# Side-chain substitutions in a nanobody against a Pseudomonas DUF1652 protein

This site on a DUF1652 domain-containing protein from Pseudomonas poses a mixed chemical problem. A binder must satisfy the backbone hydrogen-bonding groups of an exposed strand, cover the nonpolar side chains along it, and accommodate the charged residues of a neighbouring helix.

Target sequence: MLSTLELRHLIESAFLPLSCECRIDPGGSLHAQIFEPVTGRVELLVTGIPASSLSGNLAITKLIGDIRHDLKATHERRGLQRIR

Starting nanobody: DVQLVESGGGLVQPGGSLRLSCAASGFTSSINFMGWFRQAPGKEREFIGAIDIRSGSTFYAVSVKGRFTISRDNSKNTLYLQMNSLRPEDTAVYYCAADRGPFRIVIDEFDYWGQGTLVTVSS

Predicted starting complex, target first:
Amino acid sequence: MLSTLELRHLIESAFLPLSCECRIDPGGSLHAQIFEPVTGRVELLVTGIPASSLSGNLAITKLIGDIRHDLKATHERRGLQRIR
Amino acid sequence: DVQLVESGGGLVQPGGSLRLSCAASGFTSSINFMGWFRQAPGKEREFIGAIDIRSGSTFYAVSVKGRFTISRDNSKNTLYLQMNSLRPEDTAVYYCAADRGPFRIVIDEFDYWGQGTLVTVSS
């Protein structure tokens, strides 16, 4: 029931301090790029998710949680790569 | 299974242009996403940009937006990177990558990677 604008705002604000650039294409699919704003390093891409599948708070919360989980795993792997 | 071969790297002066190619072969029908990465000596591999094969939607890192353009020749399974206004900090080995994942792609976890092509931007 969120508008396109409300949905984009909710998702774009969910990953601070990382930035998120979110768009919904004319076909109704959500695309997002999550990146570190100081360096510009892109961490994760989200593509092709039907905005219609994100009609409730539970669905949106699950998506955000899944993305946060993936971001945490990526950070841990980079930490391992830097082991002395 | 899937092989990616980059070409078009070389030496170019600052401000110049270069076009990289990535030929995909093998079992390519399951690929949904292709992209470009680069790695400069002593630095971590950096995402440059990608294209969703299904929709044609493109993504670009802030560091290259407006200077680099990704395109694809569907008939030849070839991905291109047009690099304009090149700078010395663009010097790196450039890698093509491809992924089968449908919706969420962790940048460092693309399924397939090429061997890389060297681009040197120097006067």
């Amino acid at each position: 029931m969120l508008s396109t604008l409300e949905l984009r705002h909710l998702i774009e604000s969910a990953f601070l301090p990382l930035s998120c650039e979110c768009r919904i294409d004319p076909g109704g699919s959500l695309h997002a790029q999550i990146f570190e704003p100081v360096t510009g390093r892109v961490e994760l891409l989200v593509t092709g998710i039907p905005a219609s599948s994100l009609s409730g708070n539970l669905a949106i919360t699950k998506l955000i949680g899944d993305i946060r989980h993936d971001l945490k795993a990526t950070h841990e792997r980079r930490g391992l790569q830097r082991i002395r | 299974d899937v092989q990616l071969v980059e070409s078009g790297g070389g030496l170019v002066q600052p401000g110049g242009s270069l076009r990289l190619s990535c030929a995909a072969s093998g079992f390519t029908s399951s690929i949904n996403f292709m992209g470009w990465f680069r790695q400069a000596p002593g630095k971590e591999r950096e995402f440059i940009g990608a294209i969703d094969i299904r929709s044609g939607s493109t993504f670009y890192a802030v560091s290259v937006k407006g200077r680099f353009t990704i395109s694809r020749d569907n008939s030849k399974n070839t991905l291109y990177l047009q690099m304009n206004s090149l700078r010395p900090e663009d010097t790196a080995v450039y890698y093509c990558a491809a992924d089968r994942g449908p919706f969420r792609i962790v940048i460092d976890e693309f399924d397939y990677w090429g061997q890389g092509t060297l681009v040197t931007v120097s006067s």

Numbering runs sequentially along each chain and follows no antibody scheme. Every structure and binding effect described here is a computational prediction, not a measurement.

In the starting model, the nanobody's CDR3 loop pairs with the backbone of target Glu43, Leu45 and Thr47 and forms salt bridges to the helix, while CDR2 lies across target His31, Leu45 and Thr47. Each variant is made from and compared with the working design, the best one up to that point, and its substitutions are kept only where stated.

## Phenylalanine 59 to valine

Changing phenylalanine 59 to valine in CDR2 is predicted to destabilize the complex. The phenyl ring covers target His31, Leu45 and Thr47. Valine is probably too short to span them, although the variant cannot be placed reliably enough to read its contacts.

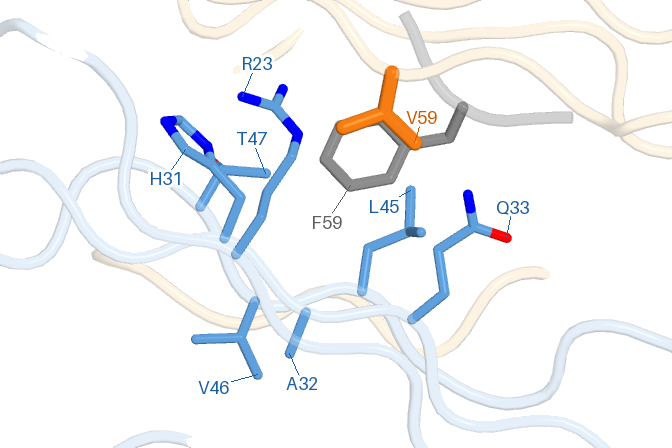
Phenylalanine 59 to valine, with the old side chain in gray, the new one in orange, and target residues including His31, Leu45 and Thr47 in blue. In every panel, a dashed line is a polar contact in that particular model; the discussion ignores those that don't recur across predictions.

## Phenylalanine 103 to histidine

In CDR3, phenylalanine 103 to histidine is predicted to stabilize the complex, and it enters the working design. Both residues pair backbone to backbone with target Thr47 and rest against target Gly48 and Ile49. The imidazole adds its own hydrogen bond to the Thr47 backbone, which suggests that a polar ring suits this exposed strand.

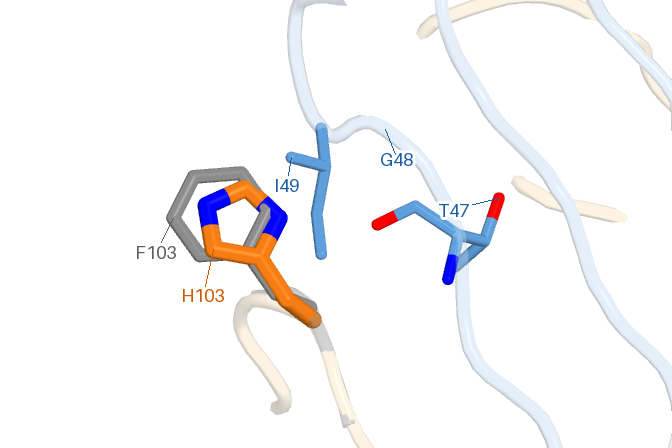
Phenylalanine 103 to histidine beside target Thr47, Gly48 and Ile49.

## Histidine 103 to methionine

Predicted stability falls on changing histidine 103 to methionine. Methionine preserves the backbone pairing and lies along target Thr47, Gly48 and Ile49, but lacks the side-chain hydrogen bond. Nonpolar contact apparently does not make up for it.

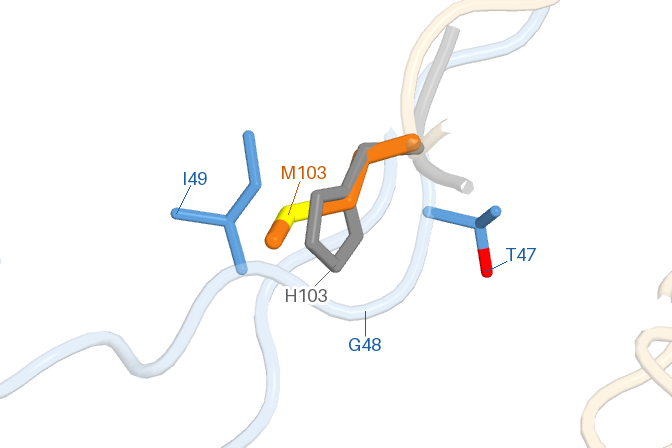
Histidine 103 to methionine beside target Thr47, Gly48 and Ile49.

## Aspartate 52 to asparagine and histidine 103 to aspartate

Together, aspartate 52 to asparagine in CDR2 and histidine 103 to aspartate are predicted to destabilize the complex strongly. Asn52 only grazes target Thr47, to which Asp52 hydrogen-bonds. Asp103 retains the backbone pairing but gives up histidine's extra hydrogen bond and its contact with target Gly48. The cost of each substitution cannot be separated.

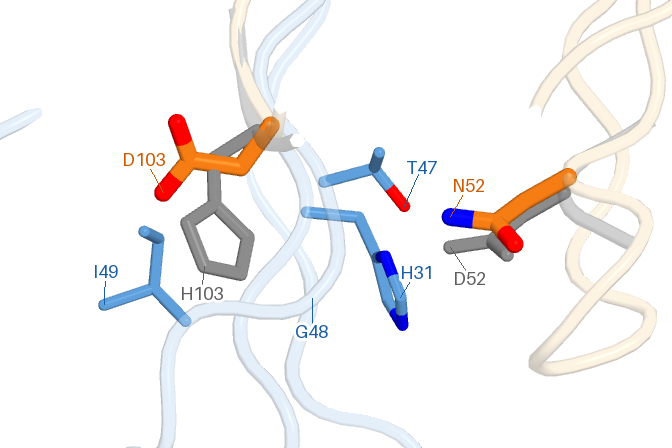
Aspartate 52 to asparagine and histidine 103 to aspartate, with target His31, Thr47, Gly48 and Ile49.

## Glycine 101 to serine

Glycine 101 to serine in CDR3 leaves predicted stability essentially unchanged, so glycine stays. Neither residue engages the target consistently. Nearby, binder Arg104 gains a salt bridge to target Asp66 while binder His103 loses contact with target Gly48, changes that may offset each other.

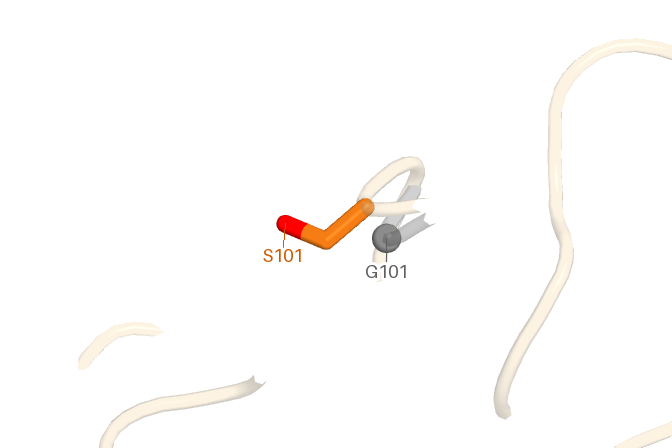
Glycine 101 to serine, with no target residue near enough to draw.

## Phenylalanine 59 to methionine

The substitution of phenylalanine 59 to methionine is predicted to destabilize the complex. The flexible chain still meets target His31 but leaves target Leu45 and Thr47 for Ala32 and Gln33. Binder Asp52 also loses its hydrogen bond to Thr47. A flat ring seems to cover this surface better.

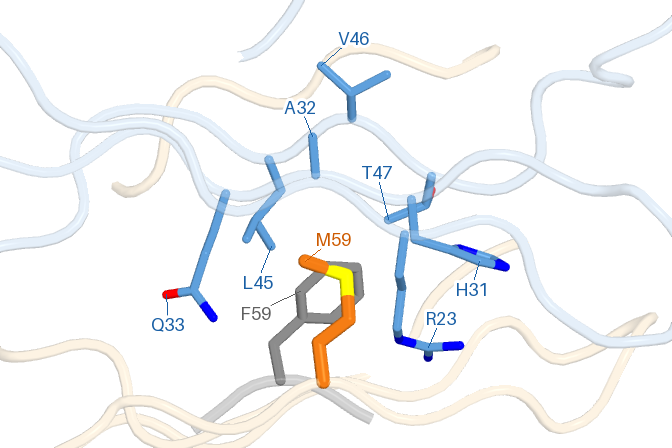
Phenylalanine 59 to methionine near target His31, Ala32, Gln33, Leu45 and Thr47.

## Phenylalanine 59 to tyrosine

With phenylalanine 59 to tyrosine, the complex is predicted to be less stable. The ring keeps its contacts, and the hydroxyl hydrogen-bonds to target His31. However, binder Ser57 loses its own bond to His31, and binder Asp52 its bond to target Thr47. The new interaction appears to come at its neighbours' expense.

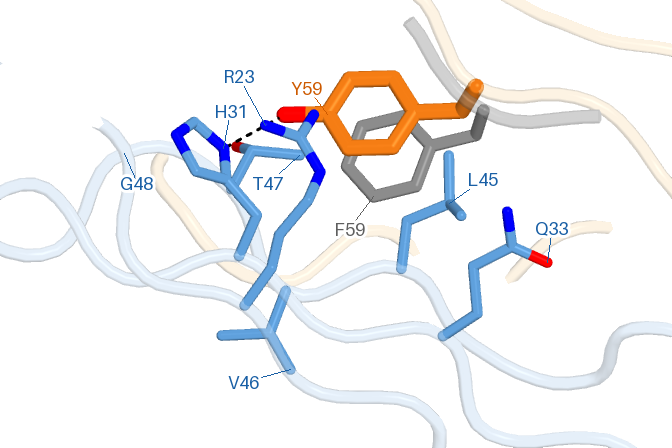
Phenylalanine 59 to tyrosine near target His31, Leu45 and Thr47.

## Isoleucine 107 to glutamine

Changing isoleucine 107 to glutamine in CDR3 destabilizes the modelled complex. Isoleucine nestles against target Val42, Glu43 and Leu45 and pairs with the Glu43 backbone. Glutamine trades all this for a hydrogen bond to the Val42 backbone. New salt bridges from binder Glu44 to target Arg78 and Arg82 apparently fail to compensate.

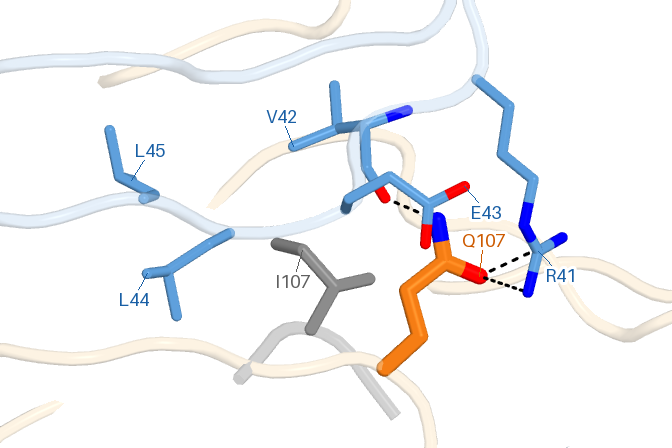
Isoleucine 107 to glutamine beside target Val42, Glu43 and Leu45.

## Isoleucine 107 to tyrosine

Isoleucine 107 to tyrosine is also predicted to destabilize the complex. The ring lies against target Arg41 and Arg78, hydrogen-bonding to the former, and isoleucine's contacts and backbone pairing disappear. As with glutamine, a longer, more polar side chain seems unable to hold the loop against the strand.

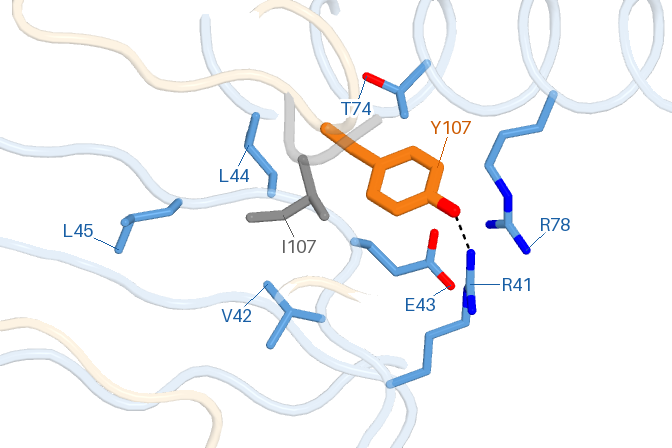
Isoleucine 107 to tyrosine among target Arg41, Val42, Glu43, Leu45 and Arg78.

## Proline 102 to arginine

Proline 102 to arginine in CDR3 is predicted to stabilize the complex and is carried forward. Either residue merely brushes target Thr47, so direct contact does not explain the gain. Removing proline may let the loop settle differently: binder Arg104 gains a salt bridge to target Asp66 and contact with target Ile67, although binder Asp108 approaches the like charge of target Glu43.

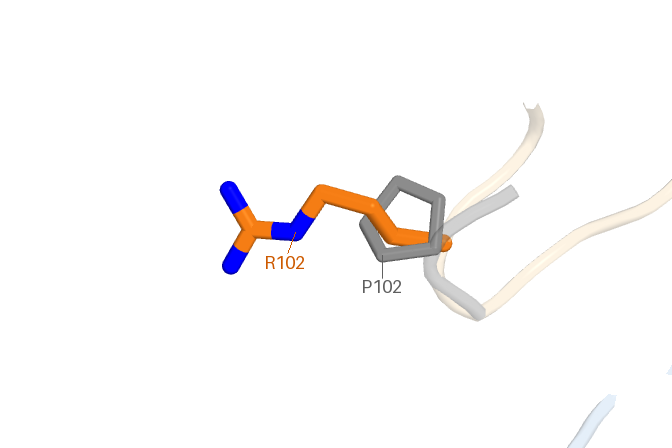
Proline 102 to arginine, with no target residue within drawing range.

## Aspartate 52 to leucine

For aspartate 52 to leucine, the prediction is a large destabilization. Leucine is similar in shape and still touches target Thr47, but cannot hydrogen-bond to it. Here position 52 changes alone, and the result suggests that the threonine needs a polar partner.

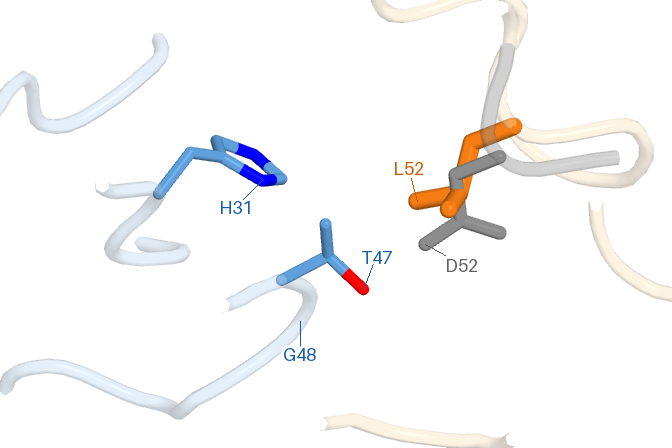
Aspartate 52 to leucine near target His31, Thr47 and Gly48.

## Histidine 103 to alanine

Changing histidine 103 to alanine is predicted to destabilize the complex. Backbone pairing with target Thr47 and contact with target Ile49 both survive. The missing interaction is again the side-chain hydrogen bond, supporting it as the source of histidine's advantage.

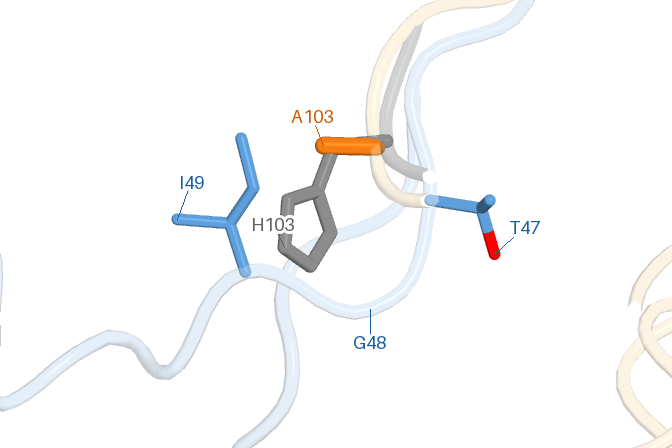
Histidine 103 to alanine beside target Thr47, Gly48 and Ile49.

## Phenylalanine 33 to valine

In CDR1, phenylalanine 33 to valine is predicted to stabilize the complex strongly, and it joins the working design. Phenylalanine rests on target Thr47, which valine scarcely reaches, while binder Ile105 gains contact with target Leu45. The ring may crowd the interface, but the contacts alone do not account for so large a gain.

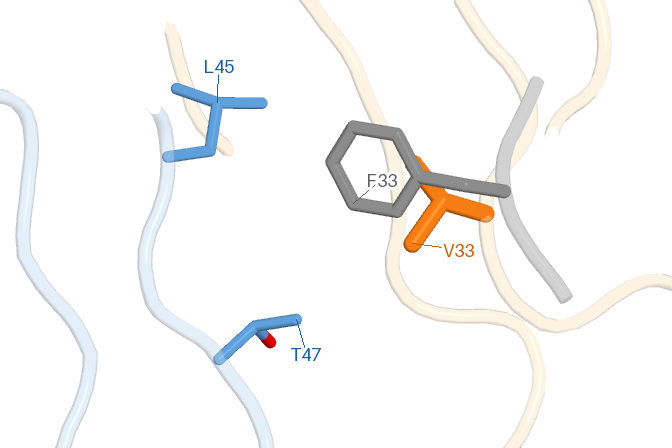
Phenylalanine 33 to valine near target Leu45 and Thr47.

## Phenylalanine 59 to serine and isoleucine 105 to aspartate

Combining phenylalanine 59 to serine with isoleucine 105 to aspartate in CDR3 sharply destabilizes the predicted complex. Ser59 makes only glancing contact with target Arg23, Gln33 and Leu45. Asp105 pairs with the Leu45 backbone but loses the side-chain contact, and binder Asp52 no longer hydrogen-bonds to target Thr47. Both substitutions remove nonpolar cover from Leu45, a plausible cost that cannot be assigned to either alone.

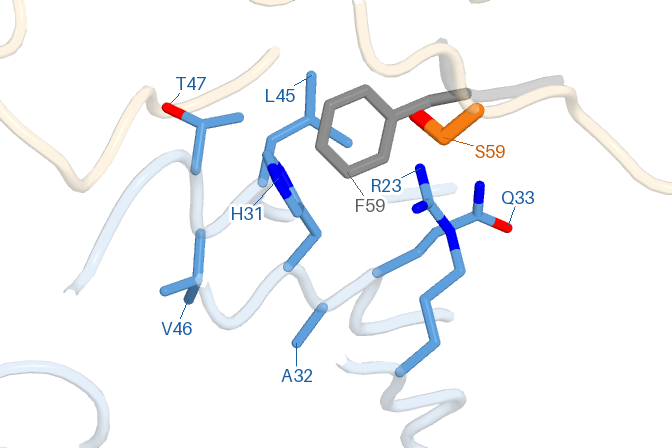
Phenylalanine 59 to serine near target Arg23, His31, Gln33, Leu45 and Thr47.

## Serine 57 to tyrosine and glycine 101 to serine

Serine 57 to tyrosine in CDR2, together with glycine 101 to serine, is predicted to stabilize the complex, and both are kept. Tyr57 lies against target His31 without serine's hydrogen bonds to that residue and target Asp25, while Ser101 makes no lasting target contact. Binder Thr58 loses a backbone hydrogen bond to target Arg23, and binder Ile105 its side-chain contact with target Leu45. Aromatic contact with His31 might outweigh these losses, given the earlier neutral result for Ser101, but Tyr57 is not tested alone.

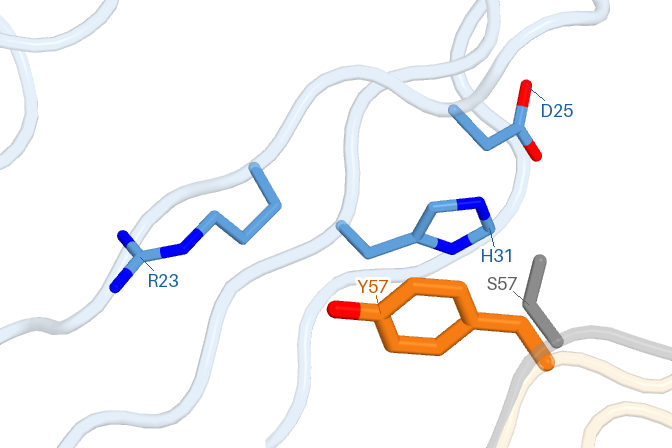
Serine 57 to tyrosine near target Arg23, Asp25 and His31.

## Isoleucine 105 to tryptophan

Isoleucine 105 to tryptophan is predicted to destabilize the complex severely. The indole spreads over target Leu45, Val46 and Thr47, and the backbone pairing persists, so lost contacts do not explain the outcome. Its bulk may strain the fit between the paired strands.

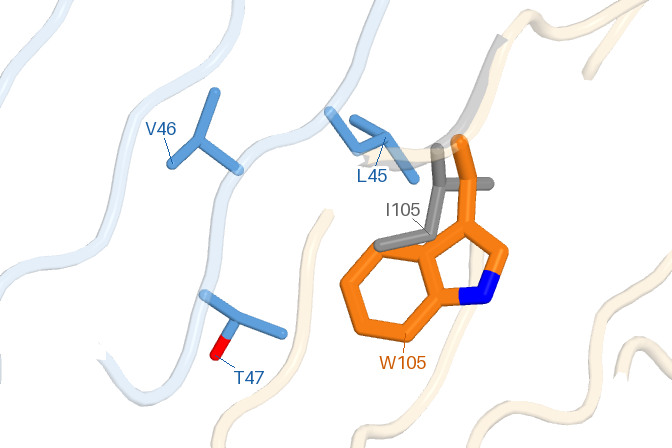
Isoleucine 105 to tryptophan beside target Leu45, Val46 and Thr47.

## Arginine 102 to serine

Changing arginine 102 to serine has little predicted effect on stability, and arginine remains. Both residues only skim target Thr47, and binder Glu44 gains a salt bridge to target Arg41. Since serine does about as well, the earlier gain here probably reflects the removal of proline more than the added charge.

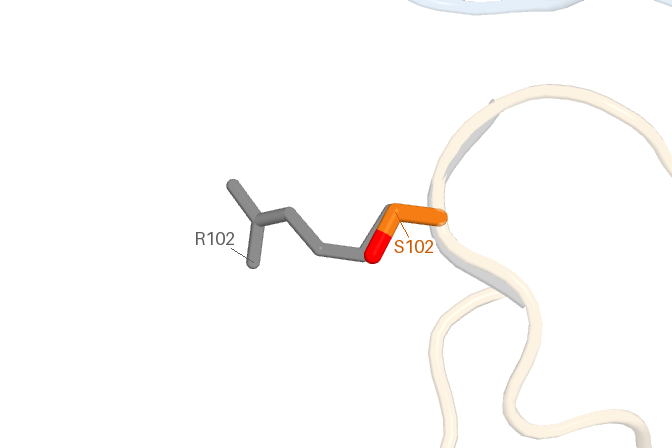
Arginine 102 to serine, with no target residue close enough to show.

## Glutamate 109 to glutamine

Glutamate 109 to glutamine in CDR3 is predicted neither to stabilize nor to destabilize the complex appreciably, so glutamate stays. Glutamine touches target Arg77 but cannot form the salt bridge. Binder Asp108 takes it over, leaving target Arg41 and Arg78, and binder Val106 loses contact with target Thr74. This charged region seems able to exchange partners at little cost.

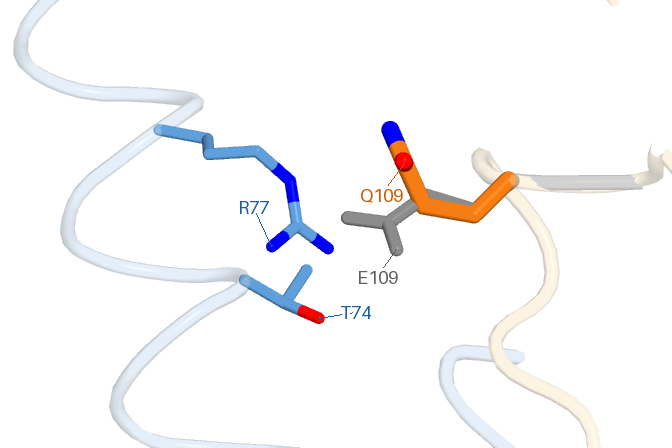
Glutamate 109 to glutamine near target Thr74 and Arg77.

## The resulting design

The best design overall carries phenylalanine 33 to valine, serine 57 to tyrosine, glycine 101 to serine, proline 102 to arginine and phenylalanine 103 to histidine. Its interface is modelled with confidence, and its complex is predicted to be far more stable than the starting one.

Final nanobody: DVQLVESGGGLVQPGGSLRLSCAASGFTSSINVMGWFRQAPGKEREFIGAIDIRSGYTFYAVSVKGRFTISRDNSKNTLYLQMNSLRPEDTAVYYCAADRSRHRIVIDEFDYWGQGTLVTVSS

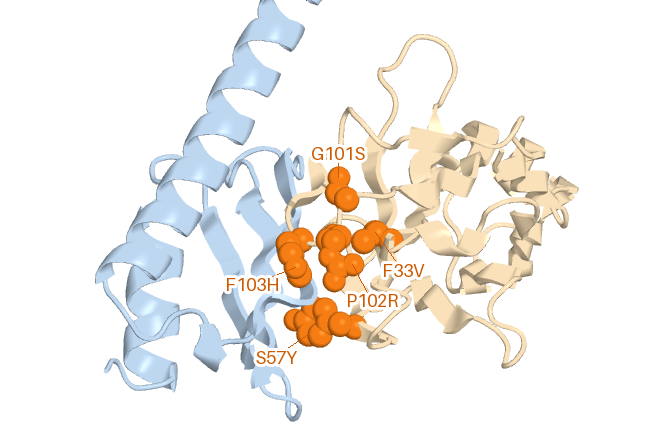
The whole final complex, with the target in pale blue, the binder in pale orange, and side chains that differ from the start as orange spheres.

## What this target wants from a binder

The predictions favor a CDR3 whose backbone pairs with target Thr47, Leu45 and Glu43 through positions 103, 105 and 107. Histidine suits 103, apparently because its ring also hydrogen-bonds to the target backbone, and compact, nonpolar isoleucine suits 105 and 107. In CDR2, they favor aspartate at 52 as a partner for target Thr47 and phenylalanine at 59 over target His31, Leu45 and Thr47. Tyrosine at 57 is favored in combination with serine at 101. Binder Arg104, Asp108 and Glu109 pair with opposite charges on the target, although the charge at 109 appears dispensable.

The models argue against phenylalanine at 33, where the smaller valine does much better, and against proline at 102. They also disfavor a nonpolar residue at 52, a smaller, flexible or hydroxylated one at 59, a bulky one at 105 and a longer polar one at 107. On this surface, an added contact is a poor trade in the predictions when it displaces the strand pairing or the hydrogen bonds around target Thr47.